A tryptophan on a surface loop is the most distinctive residue of this site on putative amoebiasin-2 from Entamoeba invadens, here the target of a 92-residue helical minibinder. All structures and changes in binding described are predictions, and none has been measured.

Target sequence: MNISLLFVLLIGAFSVKTRLTEKENEKVIKVKLEDTIEINVRTNPTTGYDWNMKLNNAKLILSSDTTTAVPHEPSMVGFPSDRLFVLKPQEPGTTIIELNYIRPWMPDNAARKLKYTIIIQ

Starting binder: QKPKKVTDKQFELFRDFIKKYLKVFEEADKNGKPVFPDEDDKKDFTELLQEFKIFYAAFKARNGDDDDDDDDEEFEEDIEEFKRLLYKFLRR

That tryptophan, the target's W105, meets binder helices 1 and 2. The same helices cover a short target helix, P45 to T47, while the loop joining them lies along the target loop around V77. Each round makes a replacement in the parent, the best binder so far, and is judged against it.

Round 1 makes Y21→F in helix 1, where the tyrosine rests against the target's P45 and T46. The replacement is predicted to diminish binding. Phenylalanine only grazes T46 and loses P45, so the hydroxyl may help hold the ring in place against this partly polar patch.

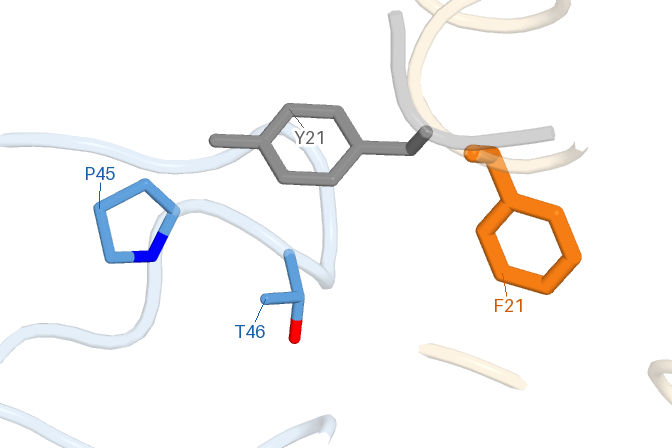
Y21→F beside target P45 and T46, with the old side chain gray, the new one orange and target residues blue. Only one of the repeated predictions is pictured each time, with dashes for its possible hydrogen bonds; the text goes by what most predictions agree on, which may be fewer bonds.

Round 2 tries F36→Y in the binder loop, where phenylalanine touches target M76 and P80 and shares a backbone hydrogen bond with V77. Predicted binding is about the same. Tyrosine merely brushes target G78, but binder D38 and D41 gain salt bridges to target R42, perhaps offsetting the loss.

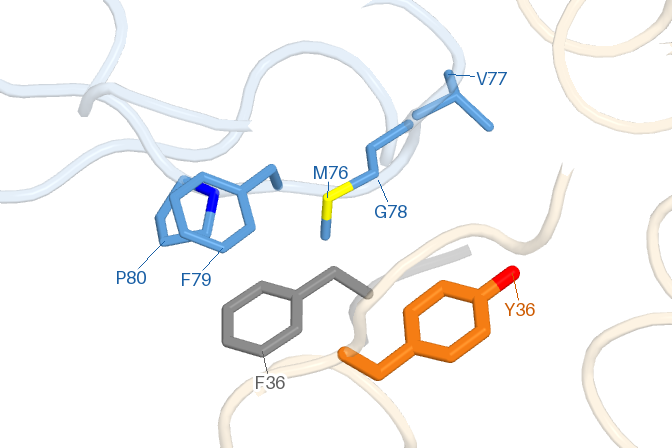
F36→Y with the target loop from M76 to P80.

In round 3, Q10→R replaces a helix 1 glutamine that lies against target W105 and hydrogen-bonds to its backbone. The prediction hardly moves. Arginine loses the hydrogen bond but touches target W105 and P107, so another long side chain seems to serve. Elsewhere, the bridges to target R42 appear and binder L13 leaves W105.

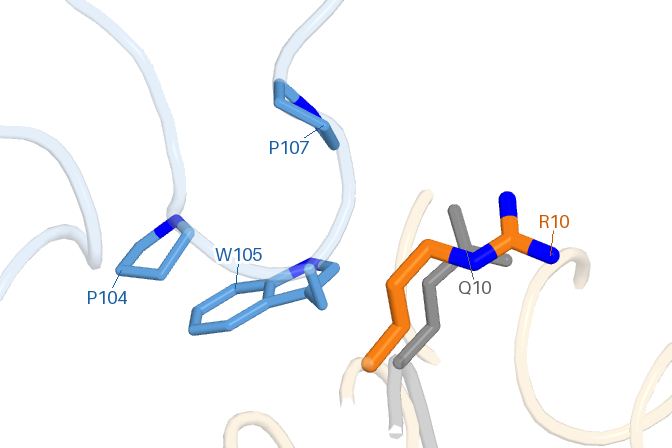
Q10→R with target P104, W105 and P107.

Round 4 brings L13→Q to helix 1, at a leucine touching target P104 and W105. This is expected to diminish binding. Glutamine keeps only P104, and binder Q10 loses its hydrogen bond to W105. A polar amide probably suits these rings less well than a hydrocarbon side chain does.

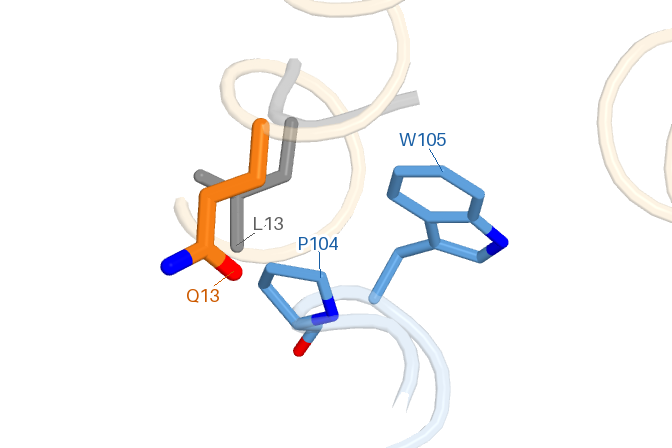
L13→Q with target P104 and W105.

Round 5 tests D40→Y in helix 2, where aspartate scarcely reaches target R112. Modelled binding holds level, so the starting binder remains the parent. Tyrosine lies against R112 and hydrogen-bonds to it, yet these added contacts bring no evident benefit.

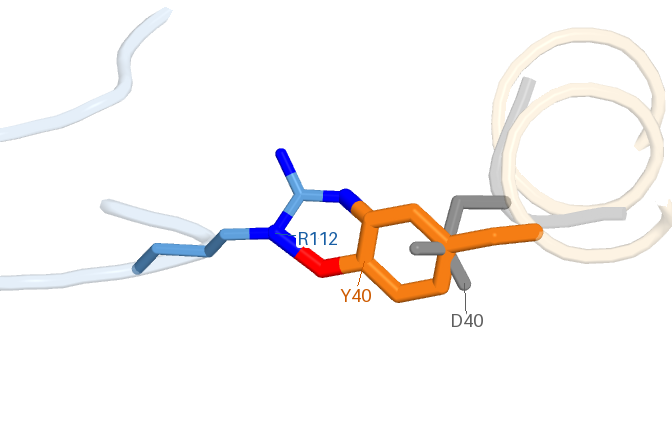
D40→Y with target R112.

Round 6 makes V35→K at a loop valine in faint contact with target V77. The change is predicted to boost binding and is carried forward. Lysine forms a salt bridge with target E73, and its backbone hydrogen-bonds to those of S75 and V77. Binder V24 also reaches target F79, and binder N31 meets target P74 and S75. Closer pairing of the two loops is a likely source of the gain.

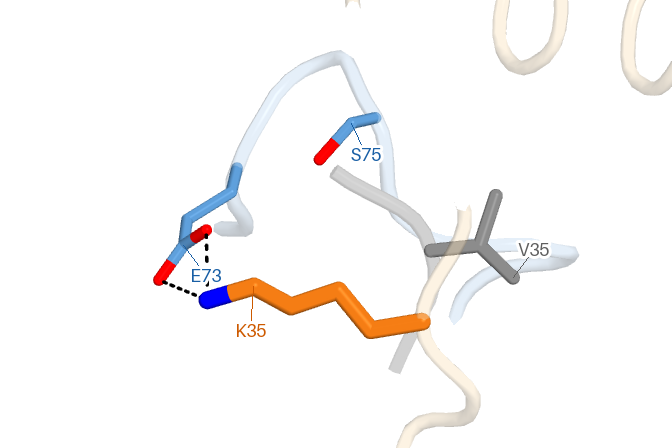
V35→K with target E73 and S75, the old binder overlaid on the new pose.

In round 7, F45→D replaces a helix 2 ring seated against target T46, T47 and V77. It is predicted to diminish binding sharply. Aspartate only skims T47, and binder V24 and N31 lose their recently gained contacts. The likely cost is a gap in the packing, along with a charge where water has limited access.

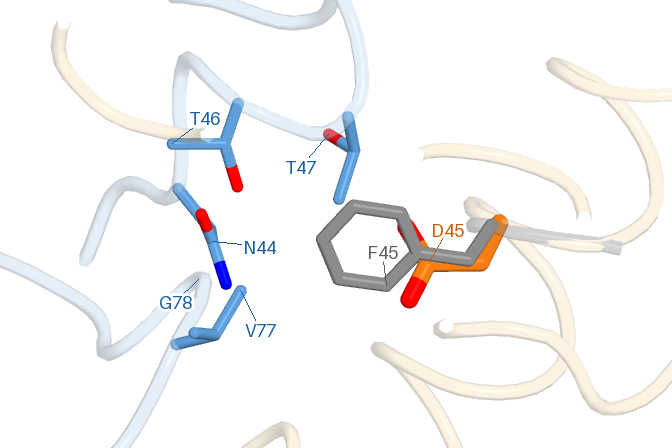
F45→D with target N44, T46, T47, V77 and G78.

Round 8 tries F14→Y in helix 1, where phenylalanine leans on target W105. Diminished binding is the prediction. Tyrosine still touches W105, but binder V24 and N31 lose their contacts with target F79, P74 and S75. The extra hydroxyl may be hard to accommodate, shifting the binder.

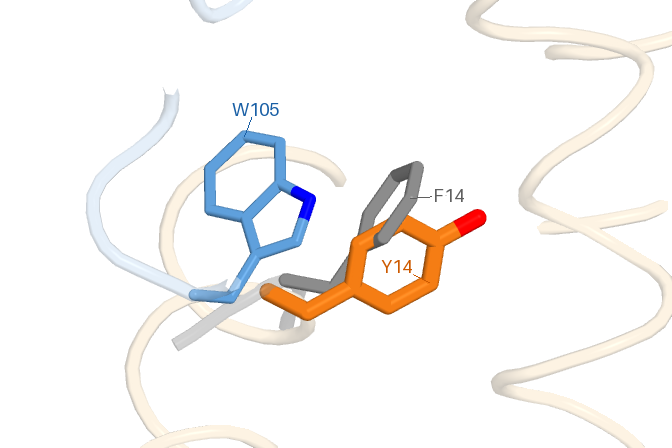
F14→Y with target W105.

Round 9 makes A28→V at a helix 1 alanine touching target S75 and V77. Binding is predicted to stay much as it is. Valine keeps these contacts and adds target M76, suggesting room for a larger group but little reward for it.

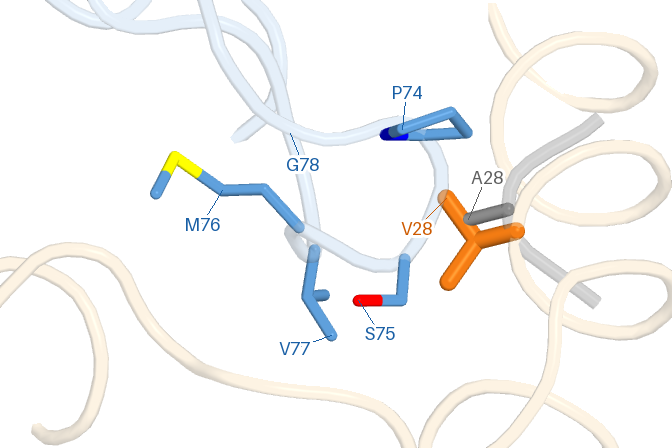
A28→V with the target loop from P74 to G78.

Round 10 tests F36→W at a loop residue that, in this parent, touches target V77. No appreciable change in binding is predicted. Tryptophan keeps that contact, while binder E47 loses its polar links to target Y49 and R103. Together with round 2, this suggests little preference among the aromatic rings tried here.

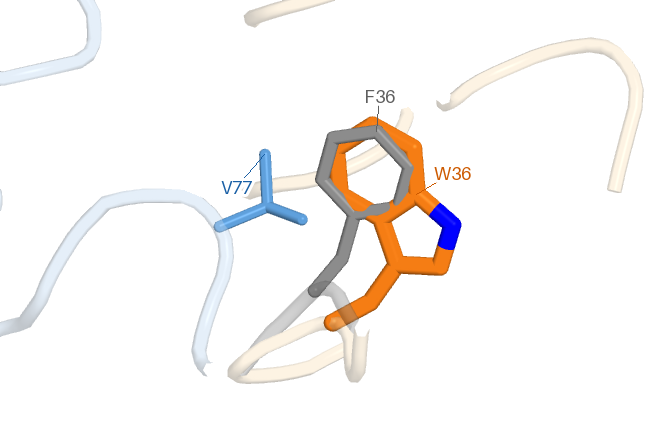
F36→W with target V77.

In round 11, D41→N alters a helix 2 aspartate that forms a salt bridge with target R42 and a hydrogen bond with N44. Computed binding is essentially unchanged. Asparagine instead touches target G78 and bonds to its backbone, and binder D38 also lets go of R42. One polar arrangement seems to stand in for another.

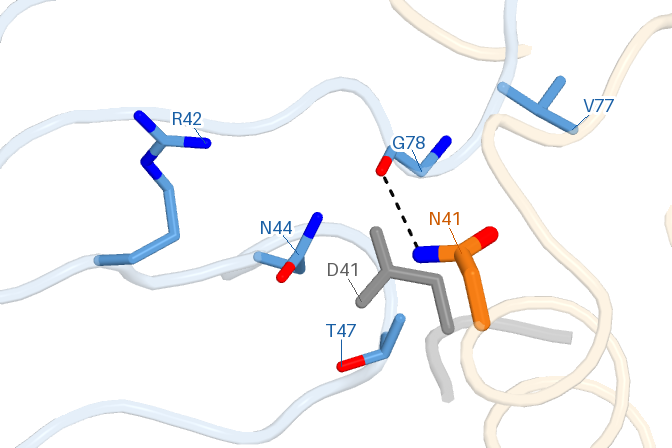
D41→N with target R42, N44, T47, V77 and G78.

Round 12 makes L48→V in helix 2, where leucine sits among target T47, R103 and W105. The replacement is predicted to diminish binding greatly. Valine retains just a glancing contact with R103. Although also hydrophobic, it is probably too short to span these residues, and its branching near the backbone suits a helix less well.

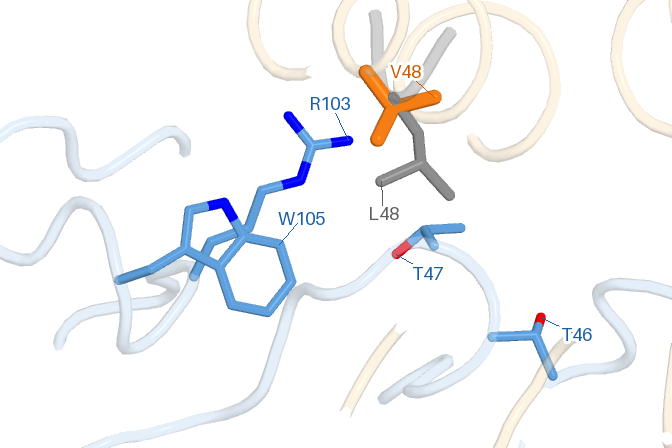
L48→V with target T46, T47, R103 and W105.

Round 13 tries F89→L in helix 3, at a ring touching target V77. The predicted effect on binding is negligible. Leucine reaches V77 too, so this nonpolar contact apparently needs no aromatic ring.

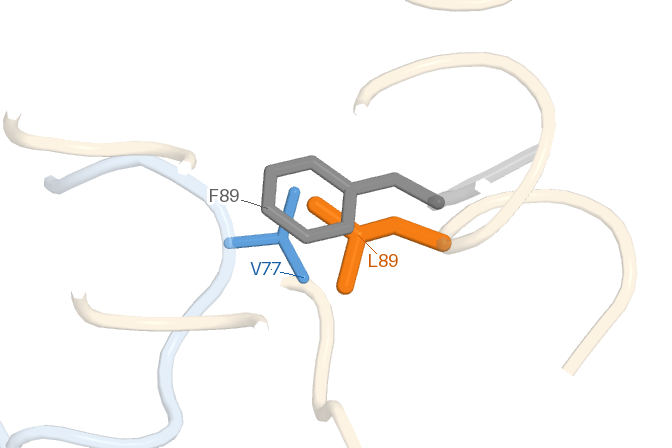
F89→L with target V77.

Round 14 puts F45→Y at the helix 2 phenylalanine that covers target T46, T47 and V77. Predicted binding stays level, and the parent still carries only V35→K. Tyrosine gives up V77 but remains against both threonines and hydrogen-bonds to target N44 and T46. Set beside the aspartate result, this suggests that the ring's bulk matters more than added polar bonds.

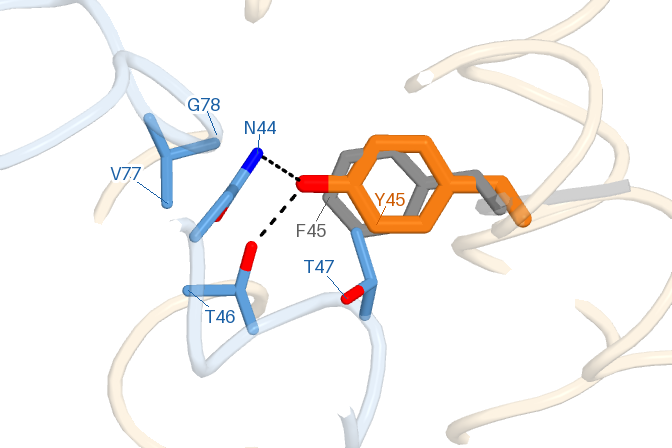
F45→Y with target N44, T46, T47, V77 and G78.

In round 15, F14→L replaces the helix 1 phenylalanine lying against target W105. A boost in binding is predicted, and this design becomes the parent. Leucine maintains the W105 contact, and binder F25 now reaches target G78. Since tyrosine fares worse than phenylalanine and leucine better, a compact nonpolar group may fit best, though the contacts alone do not show why.

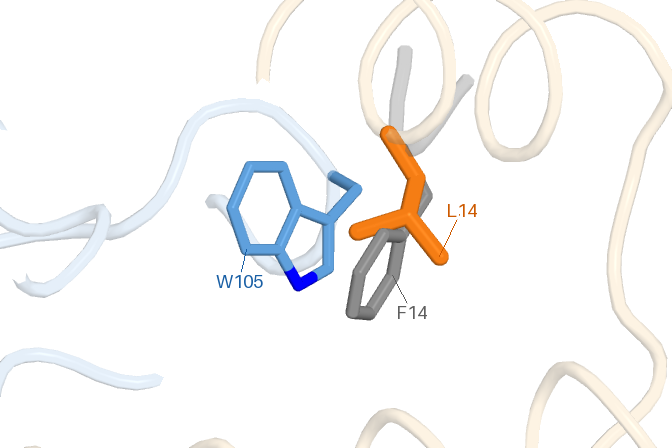
F14→L with target W105.

Round 16 tests Q10→T at the helix 1 glutamine that touches target W105 and bonds to its backbone. This is predicted to diminish binding by a wide margin. Threonine stays in contact with W105 without the hydrogen bond, and binder F25 and D41 slip from target G78 and T47, respectively. Arginine loses the same bond without evident cost in round 3, so threonine's short, branched shape is the likelier problem.

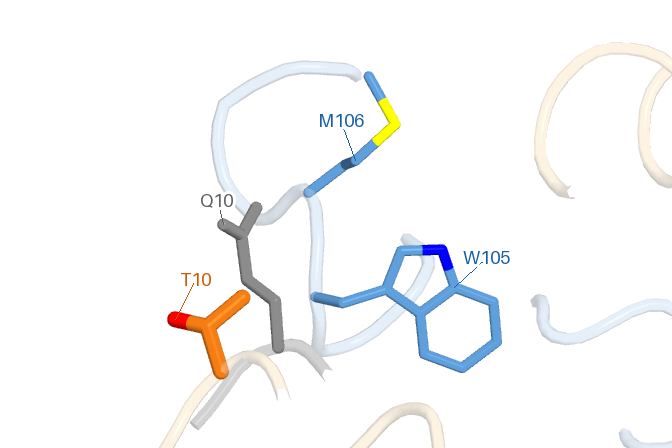
Q10→T with target W105 and M106.

Round 17 makes D70→E in helix 3, at an aspartate with no lasting contact with the target. Binding is expected to be about the same. Glutamate also stays clear of the target and preserves the charge, which probably explains the indifference.

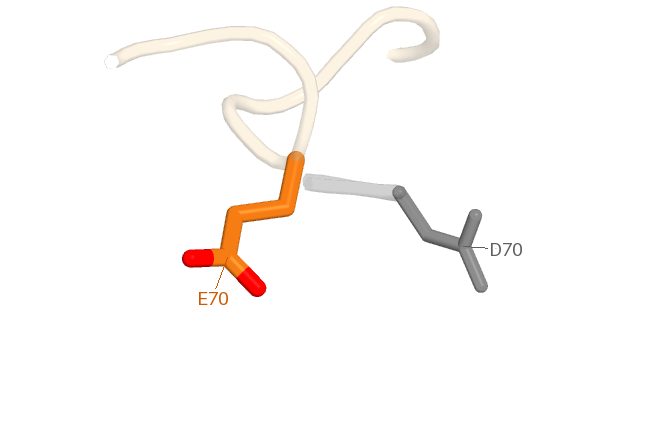
D70→E, the old binder overlaid on the new pose, with no target residue near enough to draw.

Round 18 tries K35→P in the loop, where the lysine's backbone hydrogen-bonds to target S75 and V77. The replacement is predicted to diminish binding, and lysine stays. Proline touches V77 but makes neither bond, and binder V24, F25 and A28 lose contacts along the same target loop. Its missing backbone NH and rigid ring plausibly disrupt the pairing.

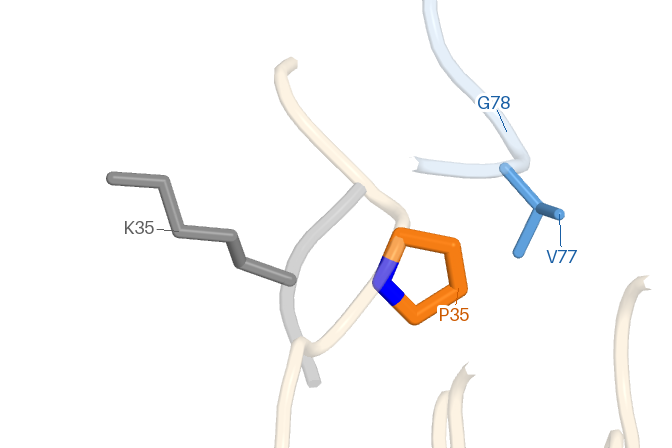
K35→P with target V77 and G78, the old binder overlaid on the new pose.

The best design overall carries V35→K + F14→L, which together are predicted to boost binding greatly over the start.

Final binder: QKPKKVTDKQFELLRDFIKKYLKVFEEADKNGKPKFPDEDDKKDFTELLQEFKIFYAAFKARNGDDDDDDDDEEFEEDIEEFKRLLYKFLRR

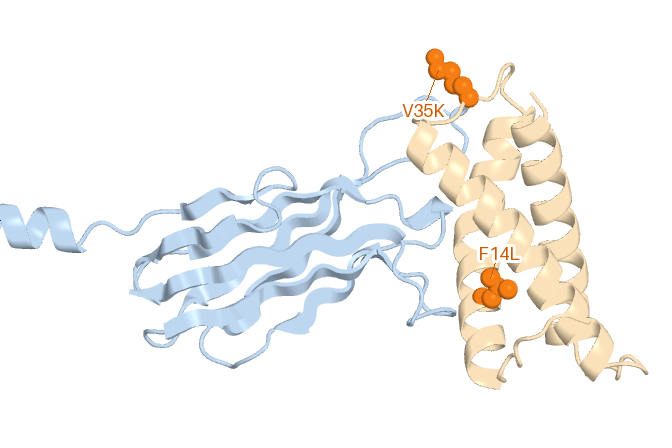
The final complex, with the target pale blue, the binder pale orange and the side chains from V35→K + F14→L as orange spheres.

Around the target's W105, the predictions favor side chains of well-matched size: a long one such as glutamine or arginine at binder position 10, and leucines at 13, 14 and 48. Over the target's P45 to T47, they favor tyrosine at binder position 21 and phenylalanine or tyrosine at 45. Binder F17, F25 and F55 add further packing, and the acidic D44, E47 and E51 pair with target R112 or R103, although these positions are untested.

Along the target's S75 to V77, the predictions favor a binder loop that pairs backbone to backbone, with lysine the best residue tried at 35. Its salt bridge to target E73 is absent from the final model, so the backbone bonds look like the more dependable feature. Binder positions 28, 36, 40, 41, 70 and 89 accept the replacements tried without predicted gain. The choices to avoid most are short, branched side chains at 10 and 48 and aspartate at 45, followed by glutamine at 13, tyrosine at 14, loss of the hydroxyl at 21 and proline at 35.